# Designing a nanobody against a Phytoplasma acyl carrier protein

The target was acyl carrier protein from Phytoplasma.

Target sequence: MIFNKIRDIIIMHKSSIRKEKITLETRLKEDLGLDSFDAVELVIQLENTFKIKINDEAMQQFKTIRDIVDYIQ

Starting nanobody, numbered sequentially: QVQLVETGGGLVQPGGSLRLSCTASGFIKNVRFLTWYRQAPGKQRELVAVIDLPDGEANYTDSVRGRFTISRDNTKNMVYLQMNSLKPEDTAVYYCNVLAGGSWGQGTQVTVSS

Predicted complex (target, then binder):
């Protein structure tokens, strides 16, 4: 549910990433290669999709997909 | 809260250049990422450029890569967007902002027309 929405957002933004590659343990920078533009775009889409606010401090805590899921729950 | 003011827009011919300025009230001491967006008439606002303020690293959307350069002046608490090789499709109102920041500013109009 939350995981699937996050995965779909990432794939829509960076279509070269295969859906099957993404798990809860996937690292945003090291495994997916997201730069700061990618990260900001992801944060914007997460805010819109889940109706939340994500400031710089929260964003810095996101290392894996699990971190994002835990923040949203 | 951070208040941001955009300046430097104008009318230029294709191939021309403009430098936009983003001025923050006070120091940007609690802000890591400063962003530039643009919105063309009838379109959604899109992210153009991001600078990581602590290290100065900048990243761009593909359509402006190599033509636009974001930079900062730490002594003046200012961030710039240098826009070179401007095209008609760059016509938009340009905004700067921060993550989970305050309201949007009025922006600055960039018009590229022959």
């Amino acid at each position: 549910m939350i995981f699937n929405k996050i995965r779909d957002i990432i794939i829509m933004h960076k279509s070269s990433i295969r859906k099957e590659k993404i798990t809860l343990e996937t690292r945003l920078k090291e495994d997916l290669g997201l730069d700061s533009f990618d990260a900001v775009e992801l944060v914007i889409q997460l805010e819109n999709t889940f109706k939340i606010k994500i400031n710089d401090e929260a964003m810095q805590q996101f290392k894996t997909i699990r971190d994002i899921v835990d923040y949203i729950q | 809260q951070v208040q941001l003011v955009e300046t430097g827009g104008g009318l230029v011919q294709p191939g021309g250049s403009l430098r936009l300025s983003c001025t923050a009230s006070g120091f940007i001491k609690n802000v890591r990422f400063l962003t530039w967006y643009r919105q063309a008439p009838g379109k959604q606002r899109e992210l153009v450029a991001v600078i990581d303020l602590p290290d100065g690293e900048a990243n761009y959307t593909d359509s402006v890569r190599g033509r636009f350069t974001i930079s900062r002046d730490n002594t003046k608490n200012m961030v710039y967007l240098q826009m070179n090789s401007l095209k008609p499709e760059d016509t938009a109102v340009y905004y700067c902002n921060v993550l989970a920041g305050g309201s949007w500013g009025q922006g600055t109009q960039v018009t590229v027309s022959s």

Every structure and binding verdict here came from computation, not from experiment.

## Trial 1: F33S

We began in CDR1 with F33S, which was predicted to be severely damaging. The phenylalanine had rested against the target's S36, V40 and M59, and with serine no reliable complex emerged. That patch probably needed a larger, nonpolar partner. The starting design remained our reference, the best so far.

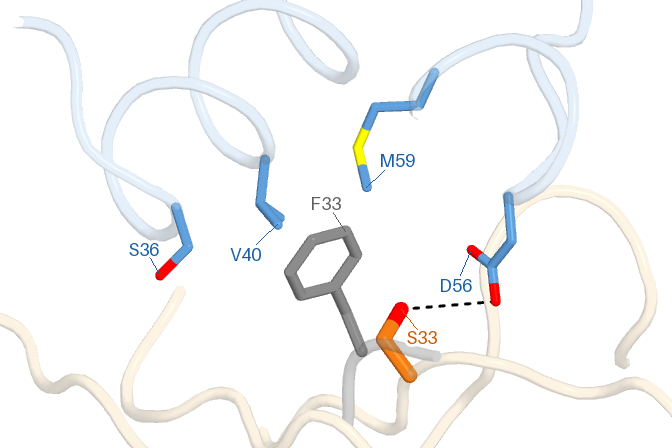
F33S beside target S36, V40, D56 and M59, with the old side chain gray, the new one orange and target residues blue. Here and below, any dashes link polar atoms that lie close in one sampled model; a bond that most other predictions lack is treated as absent in the text.

## Trial 2: R32H and F33I

Together, the CDR1 changes R32H and F33I were predicted to be beneficial. Histidine preserved arginine's backbone hydrogen bond to target D56 and its packing against Q60. Isoleucine gave up the ring's contacts but added its own backbone bond to D56, while binder T35 reached target V40. Better anchoring of the loop may explain the gain, and the pair became the reference.

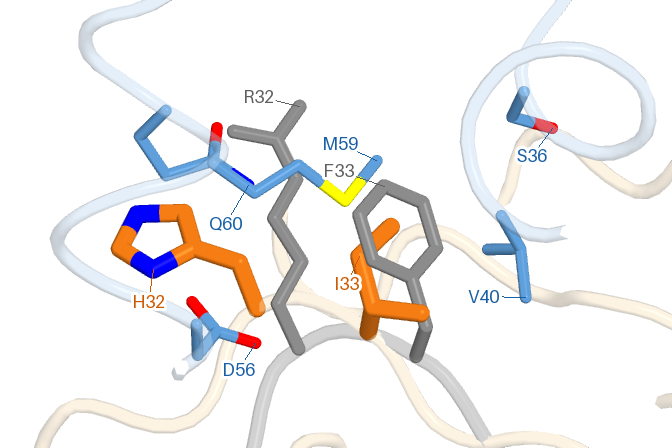
F33I and R32H with target S36, V40, D56, M59 and Q60.

## Trial 3: N59W and A100Y

Combining N59W in CDR2 with A100Y in CDR3 was predicted to be strongly deleterious. Tryptophan still touched the target's D35, S36 and F37, but lacked asparagine's hydrogen bond to S36. Tyrosine added target K53 to alanine's contact with N55. Meanwhile, binder V50 and L99 left target S36 and N55, respectively, perhaps displaced by the bulky rings.

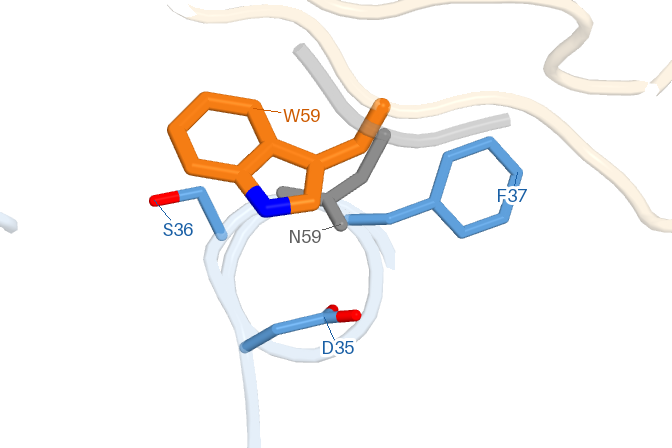
N59W with target D35, S36 and F37.

## Trial 4: T35Q

On its own, T35Q in CDR1 was predicted to be advantageous and was carried forward. Glutamine lay against target V40, as threonine had, while binder L99 shifted from V40 to V43. The longer side chain may have filled the space better, though the contacts offered no clear explanation.

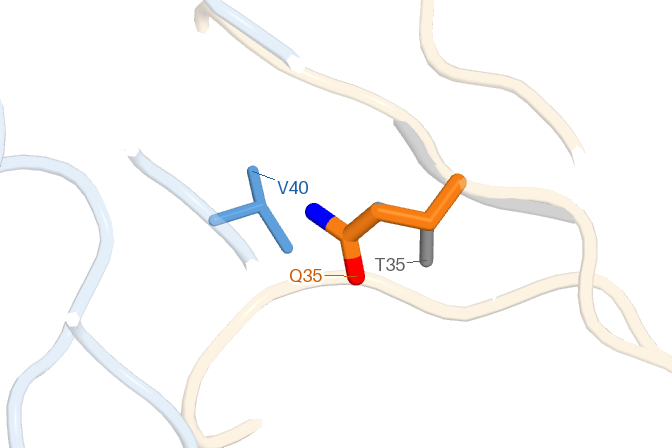
T35Q with target V40.

## Trial 5: V50P

V50P, in CDR2, was predicted to be highly damaging. Valine had sat against the target's S36, F37 and V40, whereas the proline variant could not be placed with confidence. Proline lacks a backbone NH and may have distorted the strand supporting this contact.

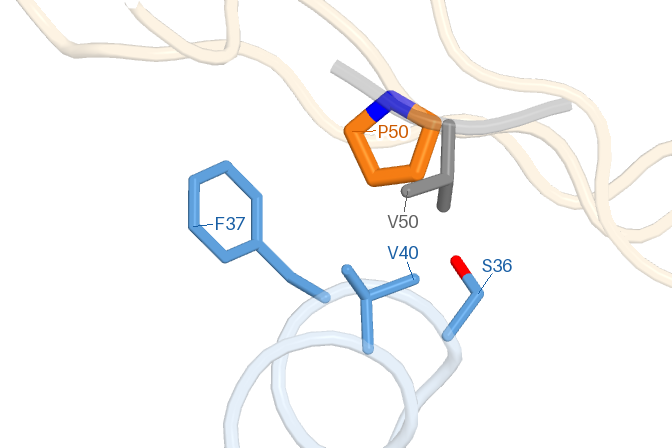
V50P with target S36, F37 and V40.

## Trial 6: N59M and A100E

The pairing of N59M and A100E was predicted to be sharply deleterious, leaving no trustworthy binding arrangement. Methionine could not replace asparagine's hydrogen bond to target S36, and glutamate put a charge where alanine had met target N55. Either change could have been responsible.

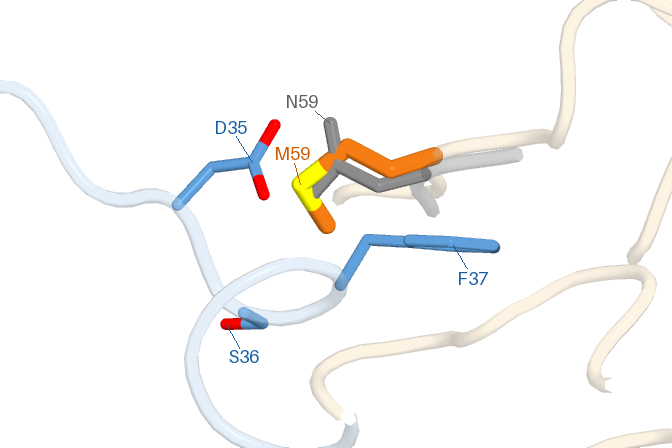
N59M with target D35, S36 and F37.

## Trial 7: V31S and H32L

Back in CDR1, V31S with H32L was predicted to be damaging. Binder position 31 only grazed target D56, before and after. Leucine kept the backbone bond to D56 and the contact with target Q60, but lost a further hydrogen bond that histidine made to D56 in this reference. That loss was a plausible cause, although binder L99 also left target V43.

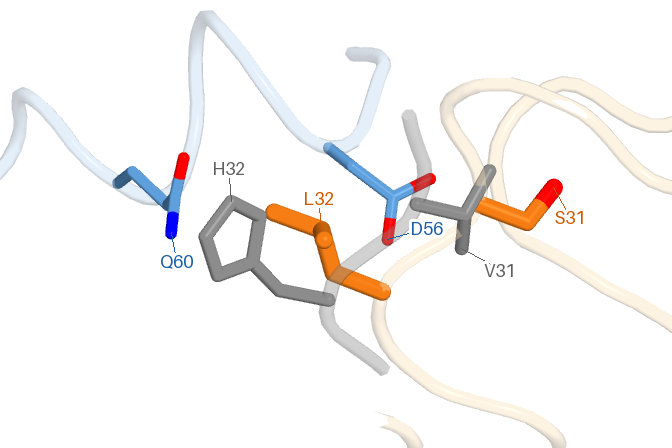
H32L and V31S with target D56 and Q60.

## Trial 8: Q35L and L99R

Q35L plus L99R was predicted to be heavily deleterious. Leucine at 35 scarcely reached target V40. In CDR3, arginine exchanged leucine's packing on target V43, N55, D56 and M59 for salt bridges to E47 and D56 and a hydrogen bond to the I54 backbone. Binder Y37, L47 and V50 also lost contacts, so the new polar interactions apparently could not make up for poorer packing. The reference stood.

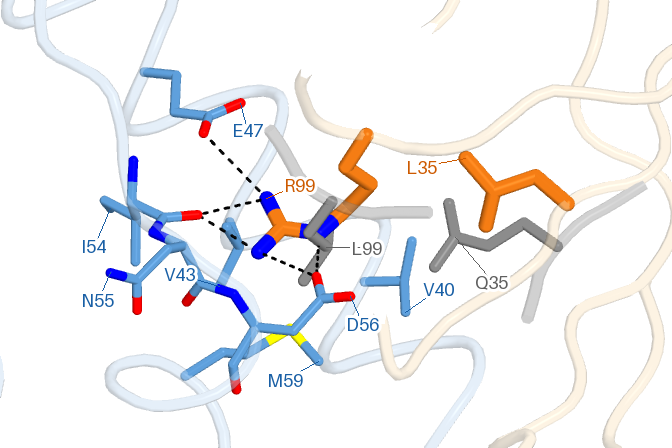
L99R and Q35L with target V40, V43, E47, I54, N55, D56 and M59.

## Trial 9: L53N, G101N and G102D

As a set, L53N in CDR2 with G101N and G102D in CDR3 was predicted to be beneficial. None of the original residues had touched the target consistently, and neither asparagine did. The aspartate, however, formed a salt bridge with target K53. This was the likeliest source of the gain, though it was not tested alone. All three changes entered the reference.

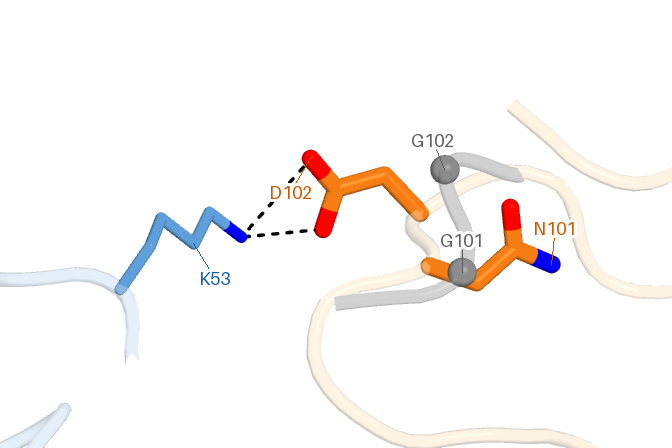
G102D and G101N with target K53.

## Trial 10: V31L, I33V and V50L

Though chemically conservative, V31L, I33V and V50L were together predicted to be very damaging. Binder position 31 stayed peripheral, and L50 met the same target residues as valine. V33 kept the backbone bond to target D56 but lost M59, while binder Q35 lost target V40. Thinner hydrophobic packing may have been the cost.

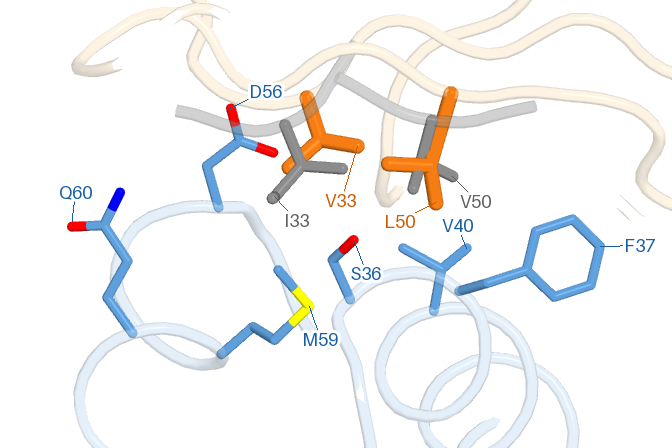
V50L and I33V with target S36, F37, V40, D56, M59 and Q60.

## Trial 11: V50I, L99D and D102G

The combination of V50I, L99D and D102G was predicted to be severely deleterious, and no dependable complex was obtained. Isoleucine added bulk where valine had met target F37 and V40. Aspartate replaced a leucine lying against the target's acidic D56 and nonpolar M59, and glycine removed the partner for target K53. Any of these could have contributed.

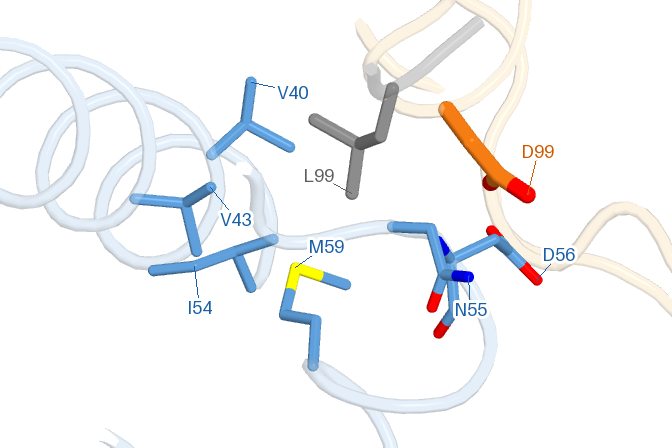
L99D, laid onto the earlier design's pose, with target V40, V43, I54, N55, D56 and M59.

## Trial 12: I33L and D102Y

I33L with D102Y was predicted to be neutral, so the reference was unchanged. Leucine reproduced isoleucine's backbone bond to target D56 and its packing on M59. Tyrosine gave up the salt bridge but leaned on target K53 and hydrogen-bonded to E47, while binder L99 gained target V40 and V43. The salt bridge therefore seemed replaceable.

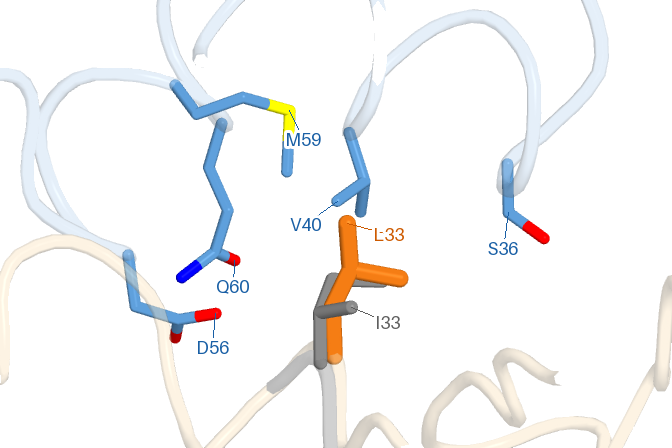
I33L with target S36, V40, D56, M59 and Q60.

## Trial 13: H32L, I33F and Q35T

Introducing H32L alongside the reversions I33F and Q35T was predicted to be deleterious. Leucine matched histidine's contacts with target D56 and Q60. Phenylalanine kept target M59 but lost the backbone bond to D56, and threonine only brushed V40. A looser hold by CDR1 was the likely reason, and we kept the reference.

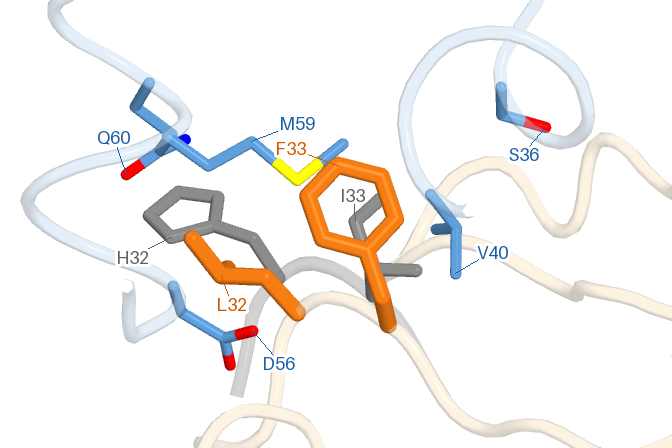
I33F and H32L with target S36, V40, D56, M59 and Q60.

## Trial 14: I33P and V50Q

I33P and V50Q were jointly predicted to be profoundly damaging, with no credible placement on the target. Proline cannot donate a backbone hydrogen bond and may have broken isoleucine's link to target D56. Glutamine brought a polar amide to where valine had met the target's nonpolar F37 and V40.

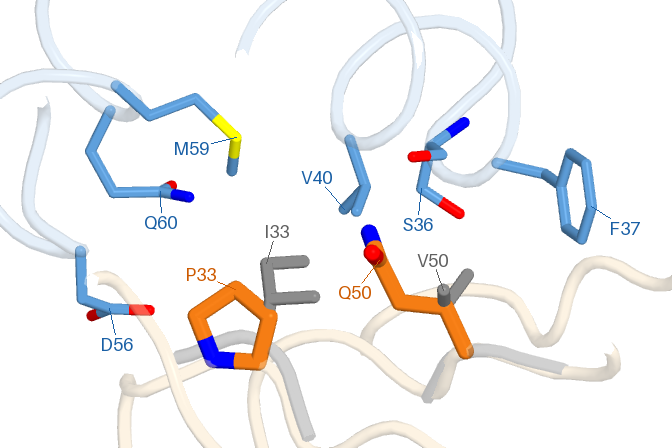
I33P and V50Q, laid onto the earlier design's pose, with target S36, F37, V40, D56, M59 and Q60.

## Trial 15: V31R, L99R and D102Y

Taken together, V31R, L99R and D102Y were predicted to be strongly deleterious. Like valine, R31 hardly touched target D56. R99 retained packing on target D56 and M59, adding a salt bridge to E47 and a backbone bond to D56. Yet Y102 made no lasting contact, and binder positions 99 and 100 both left target N55. Arginine may have rearranged CDR3 at the expense of its neighbors.

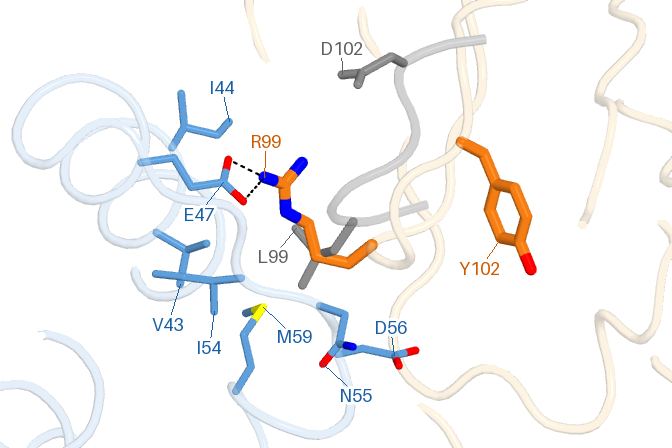
L99R and D102Y with target V43, I44, E47, I54, N55, D56 and M59.

## Trial 16: A100R

The single change A100R was predicted to be damaging. Arginine kept alanine's contacts with target K53 and N55, reached I54 and formed a salt bridge with E47. It also placed a positive charge beside K53, whose salt bridge to binder D102 disappeared, and binder Y37 lost target I44. Repulsion and crowding probably outweighed the additions.

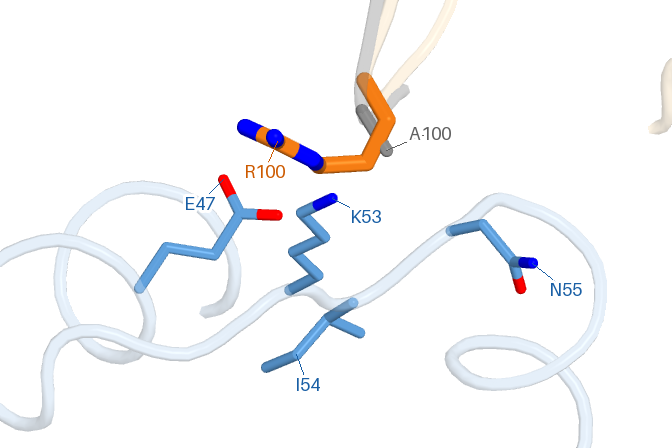
A100R with target E47, K53, I54 and N55.

## What the target wants from a binder

The best design came from trial 9 and carried R32H, F33I, T35Q, L53N, G101N and G102D. Its interface was modelled with confidence, and it was predicted to bind far better than the starting nanobody.

Final sequence: QVQLVETGGGLVQPGGSLRLSCTASGFIKNVHILQWYRQAPGKQRELVAVIDNPDGEANYTDSVRGRFTISRDNTKNMVYLQMNSLKPEDTAVYYCNVLANDSWGQGTQVTVSS

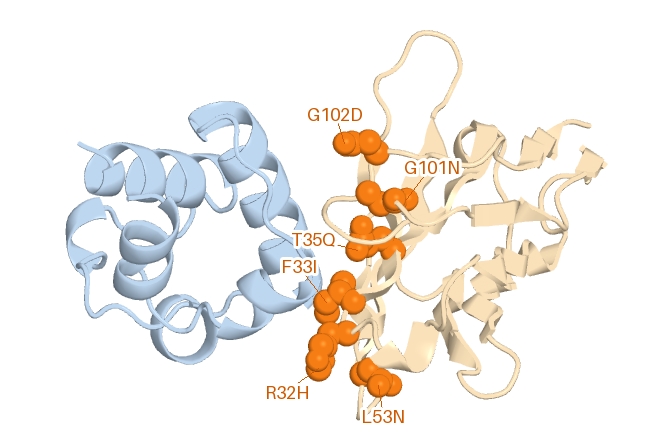
The whole final complex, with the target pale blue, the binder pale orange and side chains differing from the start as orange spheres.

The predictions favored covering the target's hydrophobic F37, V40 and I44 with the binder's Y37, L47, V50 and T61, helped by glutamine at 35. The framework residues among these were never varied. Beside them, the small polar N59 of the binder hydrogen-bonded to target S36.

In CDR1, they favored histidine at 32 and isoleucine, or probably leucine, at 33, holding target D56 through the backbone and covering M59. In CDR3, they favored leucine at 99, a small alanine at 100 and a partner for target K53 at 102, either aspartate or, in one context, tyrosine.

The predictions argued against serine at binder position 33, proline at 50 and arginine at 100. Less certainly, because the changes came in groups, they disfavored leucine at 32, other replacements at 50, large side chains at 59 and charge at 99. Extra salt bridges did not pay off when existing packing was lost.